# Variants of a minibinder against dihydroorotate dehydrogenase

The target is dihydroorotate dehydrogenase.

Target sequence: MHATVYKIAPEALWRTAEAEGRFDGAPIDHADGFIHFSTREQAIETAKRHFAGQTGLLLIAVDAGQLGEKLVFEPSRGGALFPHLYGPMALSAVKWVKPLPLDDDGLHQFPDMEP

Starting binder sequence: SDYASEEEIAELRELMRQAVAAYVAGDRKRFERLKRKIAKEAKKSRRLLKAGMEFVKEAFKRQRDEGDYNPEASQALTLLYAAWLAVKRAQ

Predicted structure:
């Protein structure tokens, strides 16, 4: 169903992933034991819920097929199914990385996204 | 050695609280000084490095569990965490 999944990450954290050659997760991902991703629609709500007012963010689009079987859609807070990756993410799975800036209303302005 | 006393861990955690508070207050010079000091302390032992990383994970969990989001605090915590990843990689 979802060919692309999305990660919102601060630029400083993403730069460490580029230096290491893989993304091992944000602090909350390590605390939970898997990397949290979002579908297109979920990413917008994730920004409001967990990143409100935060600057210096990137939106990372990732090929779900390249993540393989370790990407599992599971119930999360609120009962909806969210993509969880049980392992590190290879940077080769990244389709694109774009800024996720705040607009004049203080909401994150999303670029065009694939379903 | 990889040992750190409970007092050293408590001191590191206090430095981290001060760094976050400095960033939230807009005192970026103080934040940068504290960030450098925290990174230097983390190099002294793997236990101190782990304690600093756990501080950040605990803080993000608290935000989520209590719903107490502060974007400046989140940014400060992320910058501290990125500094630790750099220390860990150099070892």
């Amino acid at each position: 169903m979802h060919a692309t999944v999305y990660k919102i990450a601060p630029e400083a954290l993403w730069r460490t992933a580029e230096a290491e050659g893989r993304f091992d997760g944000a602090p909350i991902d390590h605390a939970d034991g898997f990397i949290h991703f979002s579908t297109r629609e979920q990413a917008i709500e994730t920004a409001k819920r967990h990143f409100a007012g935060q600057t210096g963010l990137l939106l990372i689009a990732v090929d779900a097929g390249q993540l393989g079987e370790k990407l599992v859609f599971e119930p999360s807070r609120g009962g909806a199914l969210f993509p969880h990756l049980y392992g590190p993410m290879a940077l080769s799975a990244v389709k694109w990385v774009k800024p996720l800036p705040l607009d004049d209303d203080g909401l994150h302005q999303f670029p065009d996204m694939e379903p | 050695s990889d040992y750190a006393s409970e007092e050293e861990i408590a001191e590191l955690r206090e430095l981290m609280r001060q760094a976050v508070a400095a960033y939230v207050a807009g005192d970026r010079k103080r934040f940068e000084r504290l960030k450098r000091k925290i990174a230097k302390e983390a190099k002294k032992s793997r236990r101190l490095l782990k304690a600093g990383m756990e501080f950040v994970k605990e803080a993000f969990k608290r935000q989520r569990d209590e719903g107490d989001y502060n974007p400046e605090a989140s940014q400060a915590l992320t910058l501290l965490y990125a500094a630790w990843l750099a220390v860990k990689r150099a070892q």

All structures and outcomes here are computed predictions, not measurements, and real binding may differ.

## 1. P71F and L85I

Both edits lie in binder helix 4, where P71 touches target G53 and Q54 and L85 touches target T16. Computed binding goes down sharply from the starting design, which remains the incumbent. The binder docks differently, with F71 against target I28, H50 and R77 and I85 against target A12 and L13. The ring may not fit proline's site, but the edits cannot be separated.

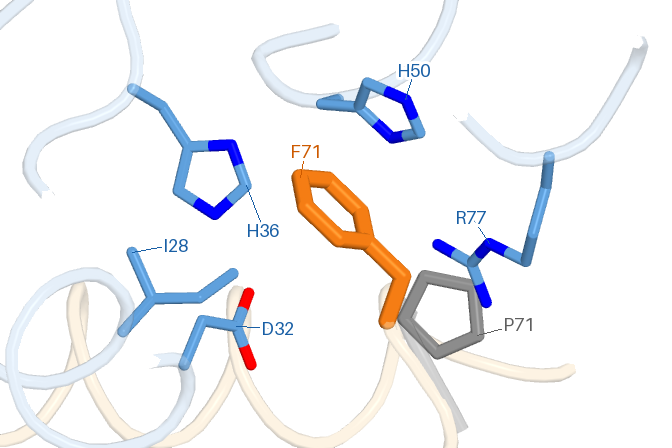
P71F near target I28, H50 and R77, with the old binder laid onto the new pose (old side chain gray, new orange, target residues blue). In every panel, a dashed line is a polar contact in that particular model; some don't hold up in repeat predictions, and the text doesn't count them.

## 2. R64Y

R64, in binder helix 3, touches target I28 and forms a salt bridge with target D32, close to the like-charged target R77. The tyrosine mutant comes out behind in the prediction. Y64 meets target I28 and H50 and makes a backbone hydrogen bond with R77, while binder K61 takes over D32. Since D32 keeps a partner, the rigid ring may matter more than the lost charge.

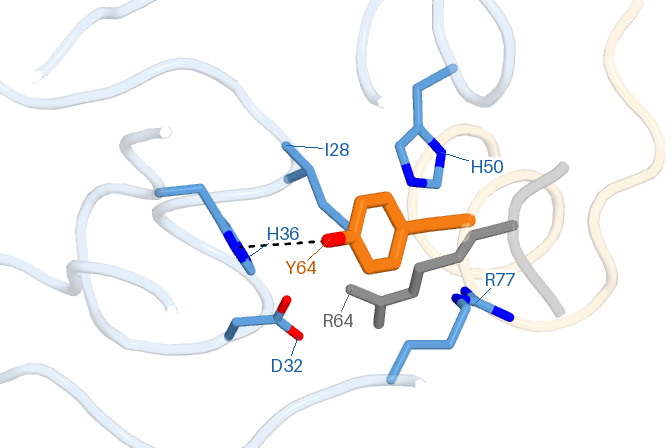
R64Y among target I28, D32, H50 and R77.

## 3. T78L

Leucine replaces the helix 4 threonine that rests on target P10. The modelled interface deteriorates greatly. L78 reaches target P10 and P27, binder Q75 gains hydrogen bonds to target T55, and binder R89 meets target A19. These gains do not explain the loss; the site may prefer a smaller side chain.

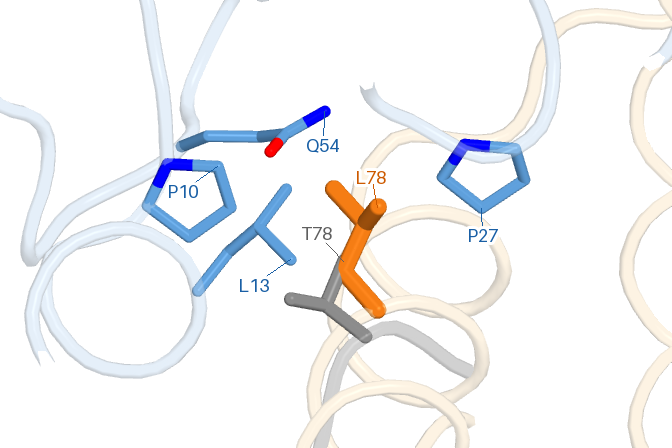
T78L near target P10, L13 and P27.

## 4. Y81S and L85W

In helix 4, Y81 lies against target L13 and P27, and L85 against target T16. Together, the edits are predicted to destabilize the complex severely. The mutant cannot be placed reliably on the target. Losing the ring at 81, crowding at 85, or both could be responsible.

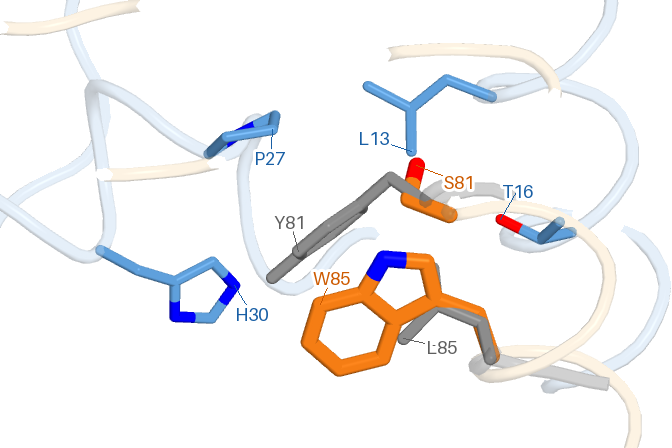
L85W and Y81S laid onto the earlier pose, near target L13, T16, P27 and H30.

## 5. K57M

Methionine replaces a helix 3 lysine that contacts target P27 and H30. Computed binding goes up, and this mutant becomes the incumbent. M57 keeps both contacts and adds target A31. A flexible chain covering more of this patch may help, although such coverage need not be unique to methionine.

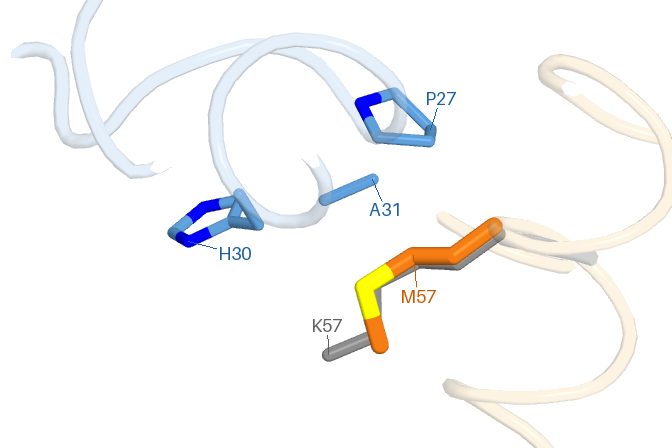
K57M beside target P27, H30 and A31.

## 6. F60M

F60, in helix 3, presses its ring against target P27. With methionine there, predicted affinity is about unchanged, and the incumbent stays. M60 only grazes target P27 and I28, while binder R64 gains target H50. The aromatic ring appears dispensable.

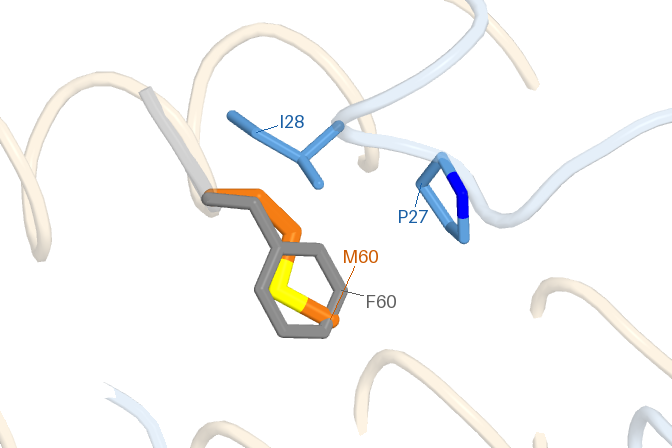
F60M beside target P27 and I28.

## 7. A82V

A82, in helix 4, makes only glancing contact with target A12 and T16. Valine is expected to enhance affinity and joins M57 in the incumbent. V82 sits firmly against both residues, its extra methyl groups probably filling a gap along the target helix. Elsewhere, binder Y69 trades contacts with target F51 and A52 for a hydrogen bond to H50, binder Y81 gains one to target H30, and binder R64 is no longer near target R77.

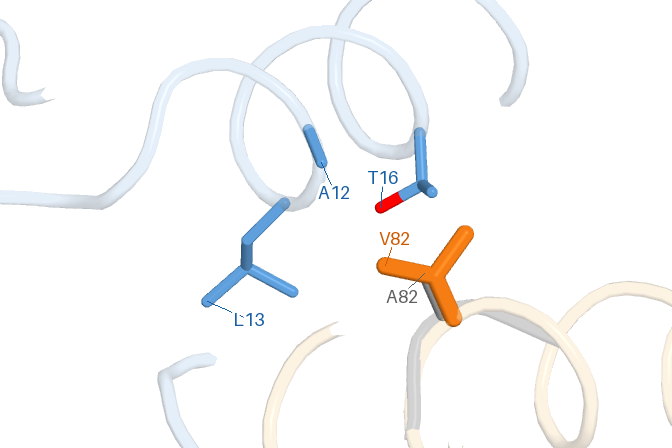
A82V facing target A12, L13 and T16.

## 8. V56A

This edit shortens a helix 3 valine that leans on target P27. The mutant comes out level in the prediction and is not kept. A56 scarcely reaches P27, suggesting that this contact contributes little. Binder Y69 returns to target F51 and A52, and the hydrogen bonds to target H50 and H30 disappear.

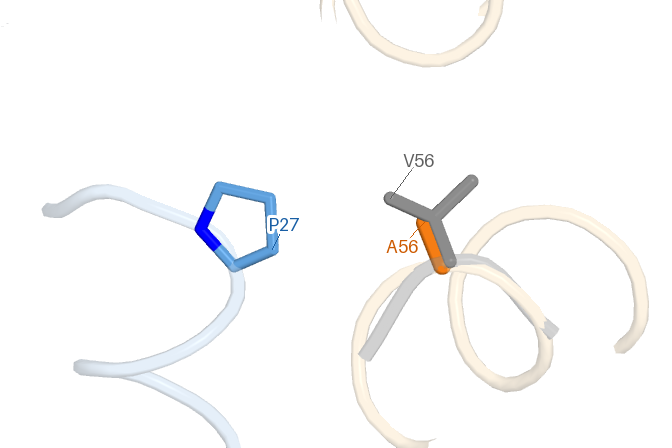
V56A beside target P27.

## 9. E54N and M57K

In binder helix 3, E54 has no stable partner on the target, while M57 covers target P27, H30 and A31. Computed binding holds steady, so the incumbent is retained. N54 is also unengaged, and K57 reaches the same residues as methionine, presumably through its hydrocarbon stem. Binder Y69 shifts its hydrogen bonding from target H50 to the backbone of F51 and A52.

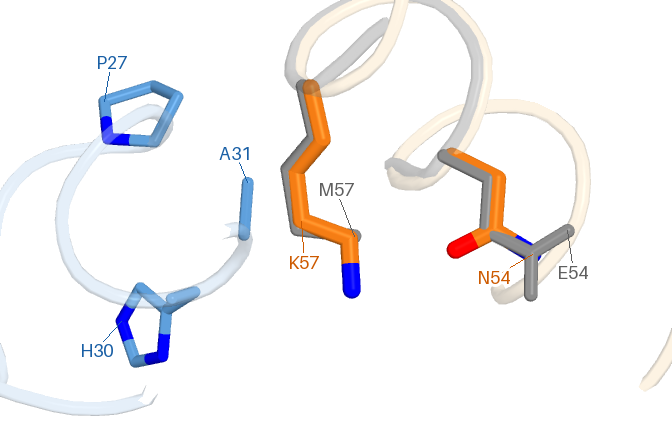
M57K and E54N, with target P27, H30 and A31.

## 10. P71T and Y81L

Binder P71 adjoins target G53 and Q54; binder Y81 touches target L13 and P27 and hydrogen bonds to H30. The double mutant falls far behind in the prediction. No dependable binding arrangement emerges. Leucine lacks tyrosine's flat face and threonine lacks proline's backbone constraint, so either edit could contribute.

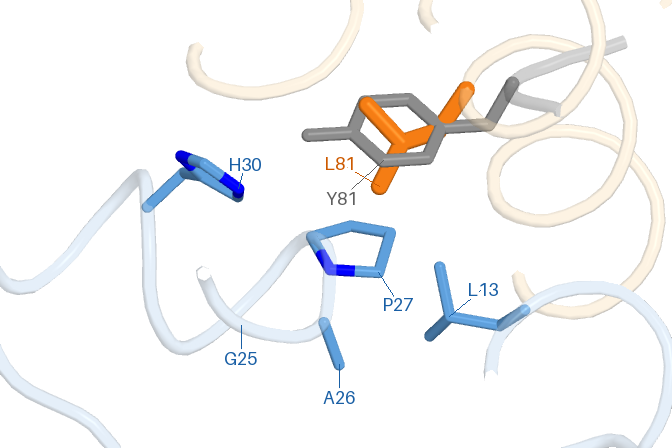
Y81L near target L13, P27 and H30.

## 11. R64G and Y69K

Binder R64 contacts target I28 and H50 and pairs with D32. Y69, in a binder loop, touches target R49 and hydrogen bonds to H50. The edits are expected to reduce affinity greatly. G64 merely brushes target R77, K69 finds no lasting partner, and binder P71 leaves target G53 and Q54. Binder V82 shifts from target T16 to L13. Removing both large side chains may loosen this end of the interface, and glycine may also weaken helix 3.

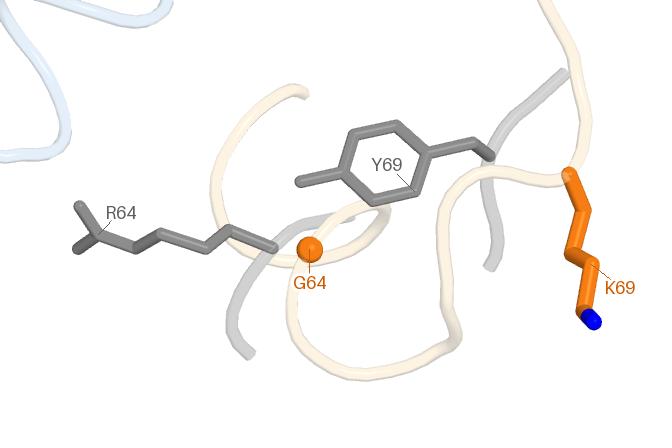
R64G and Y69K, with the old binder laid onto the new pose and no target residue close enough to draw.

## 12. Y81W and W84F

In helix 4, Y81 engages target L13, P27 and H30, whereas W84 makes no consistent target contact. The modelled interface improves, and both edits enter the incumbent. W81 lies on P27 and H30 without the L13 contact or tyrosine's hydrogen bond, and F84 remains unengaged. The broad indole plausibly suits the proline and histidine rings, but a contribution from F84 cannot be excluded.

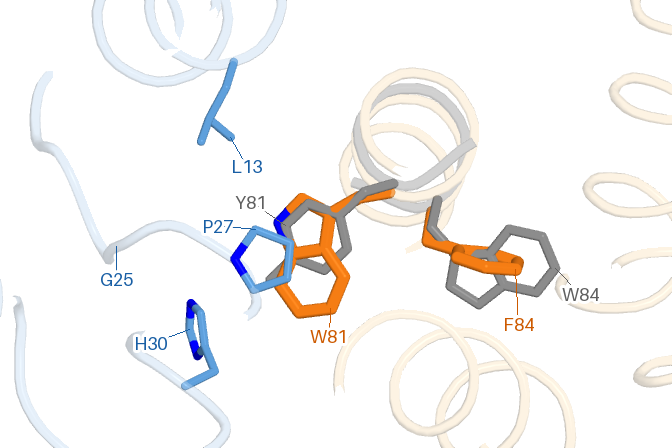
Y81W and W84F, with target L13, P27 and H30.

## 13. M57K

Lysine alone now replaces M57, which spans target P27, H30 and A31. Predicted affinity hardly moves, and methionine stays. K57 preserves those contacts, while binder R64 loses target H50. Lysine's reach to A31 in this background may explain why methionine's earlier advantage is absent.

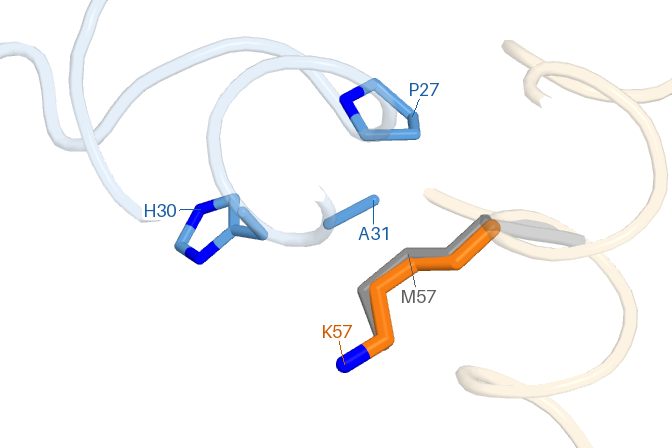
M57K beside target P27, H30 and A31.

## 14. M57Q

Glutamine takes the place of M57 over target P27, H30 and A31. The modelled interface is neither better nor worse, leaving the incumbent in place. Q57 covers the same patch, and binder R64 again loses target H50. Length seems to matter more here than polarity.

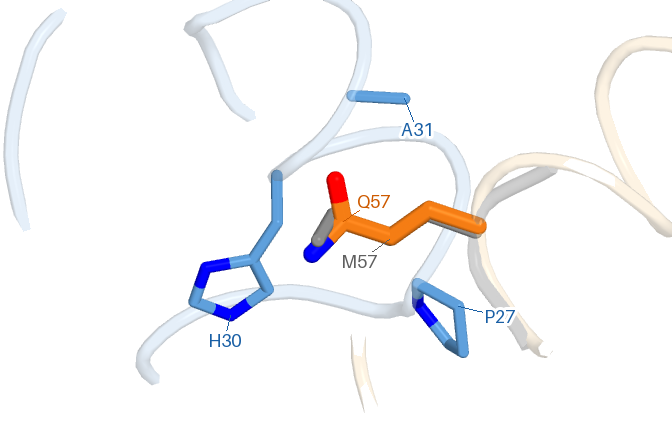
M57Q beside target P27, H30 and A31.

## 15. R64Q

This edit removes the charge of R64, which touches target I28 and H50 and forms a salt bridge with D32. Computed binding is essentially the same, and arginine is retained. Q64 keeps only I28, binder K61 pairs with D32, and binder P71 loses target G53 and Q54. The lysine may compensate, with flexible glutamine fitting more easily than tyrosine.

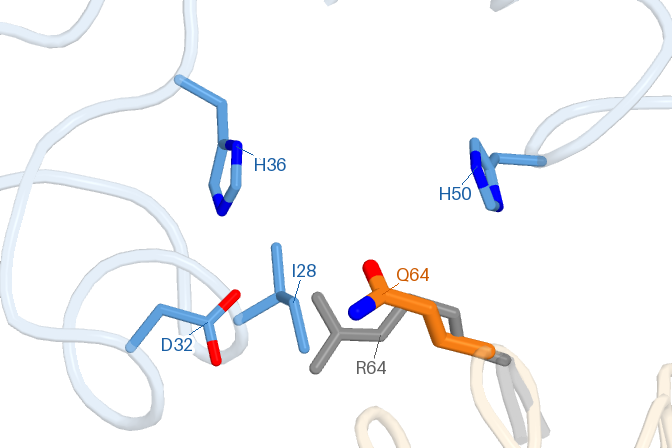
R64Q among target I28, D32, H36 and H50.

## 16. T78R and R89E

In helix 4, T78 contacts target P10 and R89 forms a salt bridge with target E20. The pair of edits is predicted to destabilize the complex strongly. R78 reaches target P10 and F51, E89 puts a negative charge beside E20, and helix 3 loses contacts with target P27 and I28. Charge repulsion and excess bulk at 78 are both plausible causes.

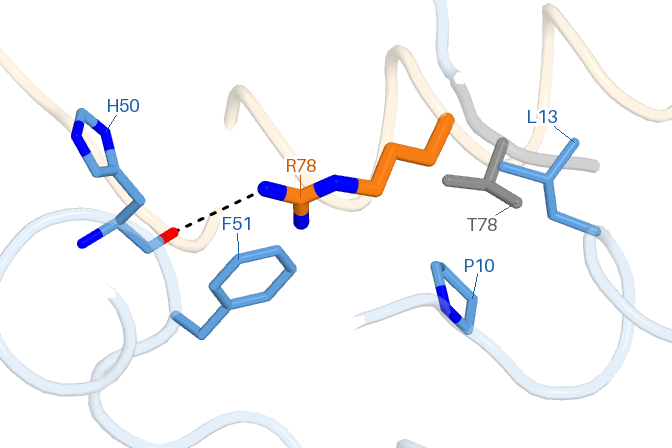
T78R near target P10, L13, H50 and F51.

## 17. Y69S

Serine replaces the loop tyrosine that touches and hydrogen bonds to target H50. The mutant ties with the incumbent in the prediction and is not adopted. S69 has no persistent target contact, so the tyrosine's interactions seem optional, at least while binder R64 is present.

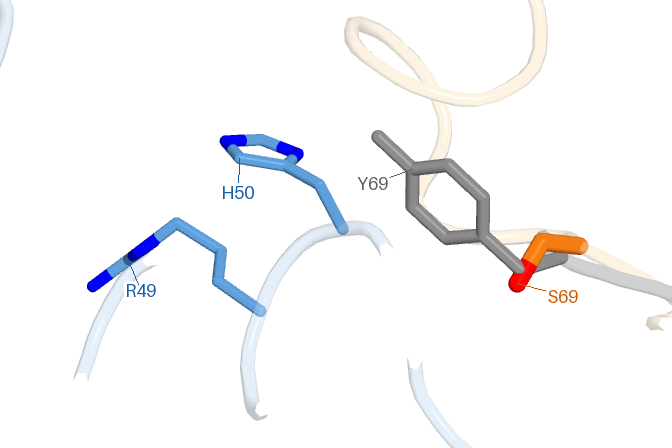
Y69S near target R49 and H50.

## The best design and what the predictions favor

The best design is mutant 12, which carries K57M, Y81W, A82V and W84F. It comes out far ahead of the start in the prediction, with a confidently modelled interface.

Final binder sequence: SDYASEEEIAELRELMRQAVAAYVAGDRKRFERLKRKIAKEAKKSRRLLKAGMEFVMEAFKRQRDEGDYNPEASQALTLLWVAFLAVKRAQ

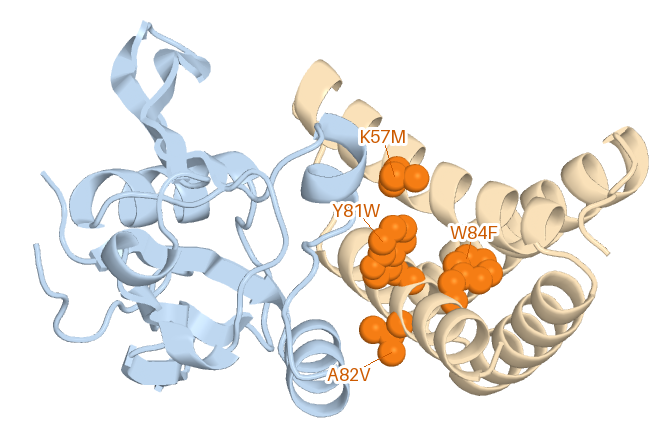
The final complex, with the target pale blue, the binder pale orange and side chains that differ from the start as orange spheres.

The predictions favor close, largely nonpolar contact from binder helices 3 and 4. Helix 4 does best with a broad aromatic at 81 over target P27 and H30, valine at 82 against target A12 and T16, and compact threonine at 78 beside target P10. Keeping binder P71, L85 and a positive residue at 89, opposite target E20, also appears favorable, although these positions, like 81, are only edited in pairs.

Helix 3 is more permissive. Position 57 accepts methionine, lysine or glutamine reaching target P27, H30 and A31. Position 64 accepts arginine or glutamine against target I28, with binder R64 or K61 pairing with target D32. Binder V56, F60 and Y69 each tolerate a smaller replacement.

The predictions disfavor leucine at 78 and tyrosine at 64. Paired edits also caution against losing the ring at 81, placing an acid beside target E20 along with arginine at 78, and stripping the contacts of 64 and 69 together.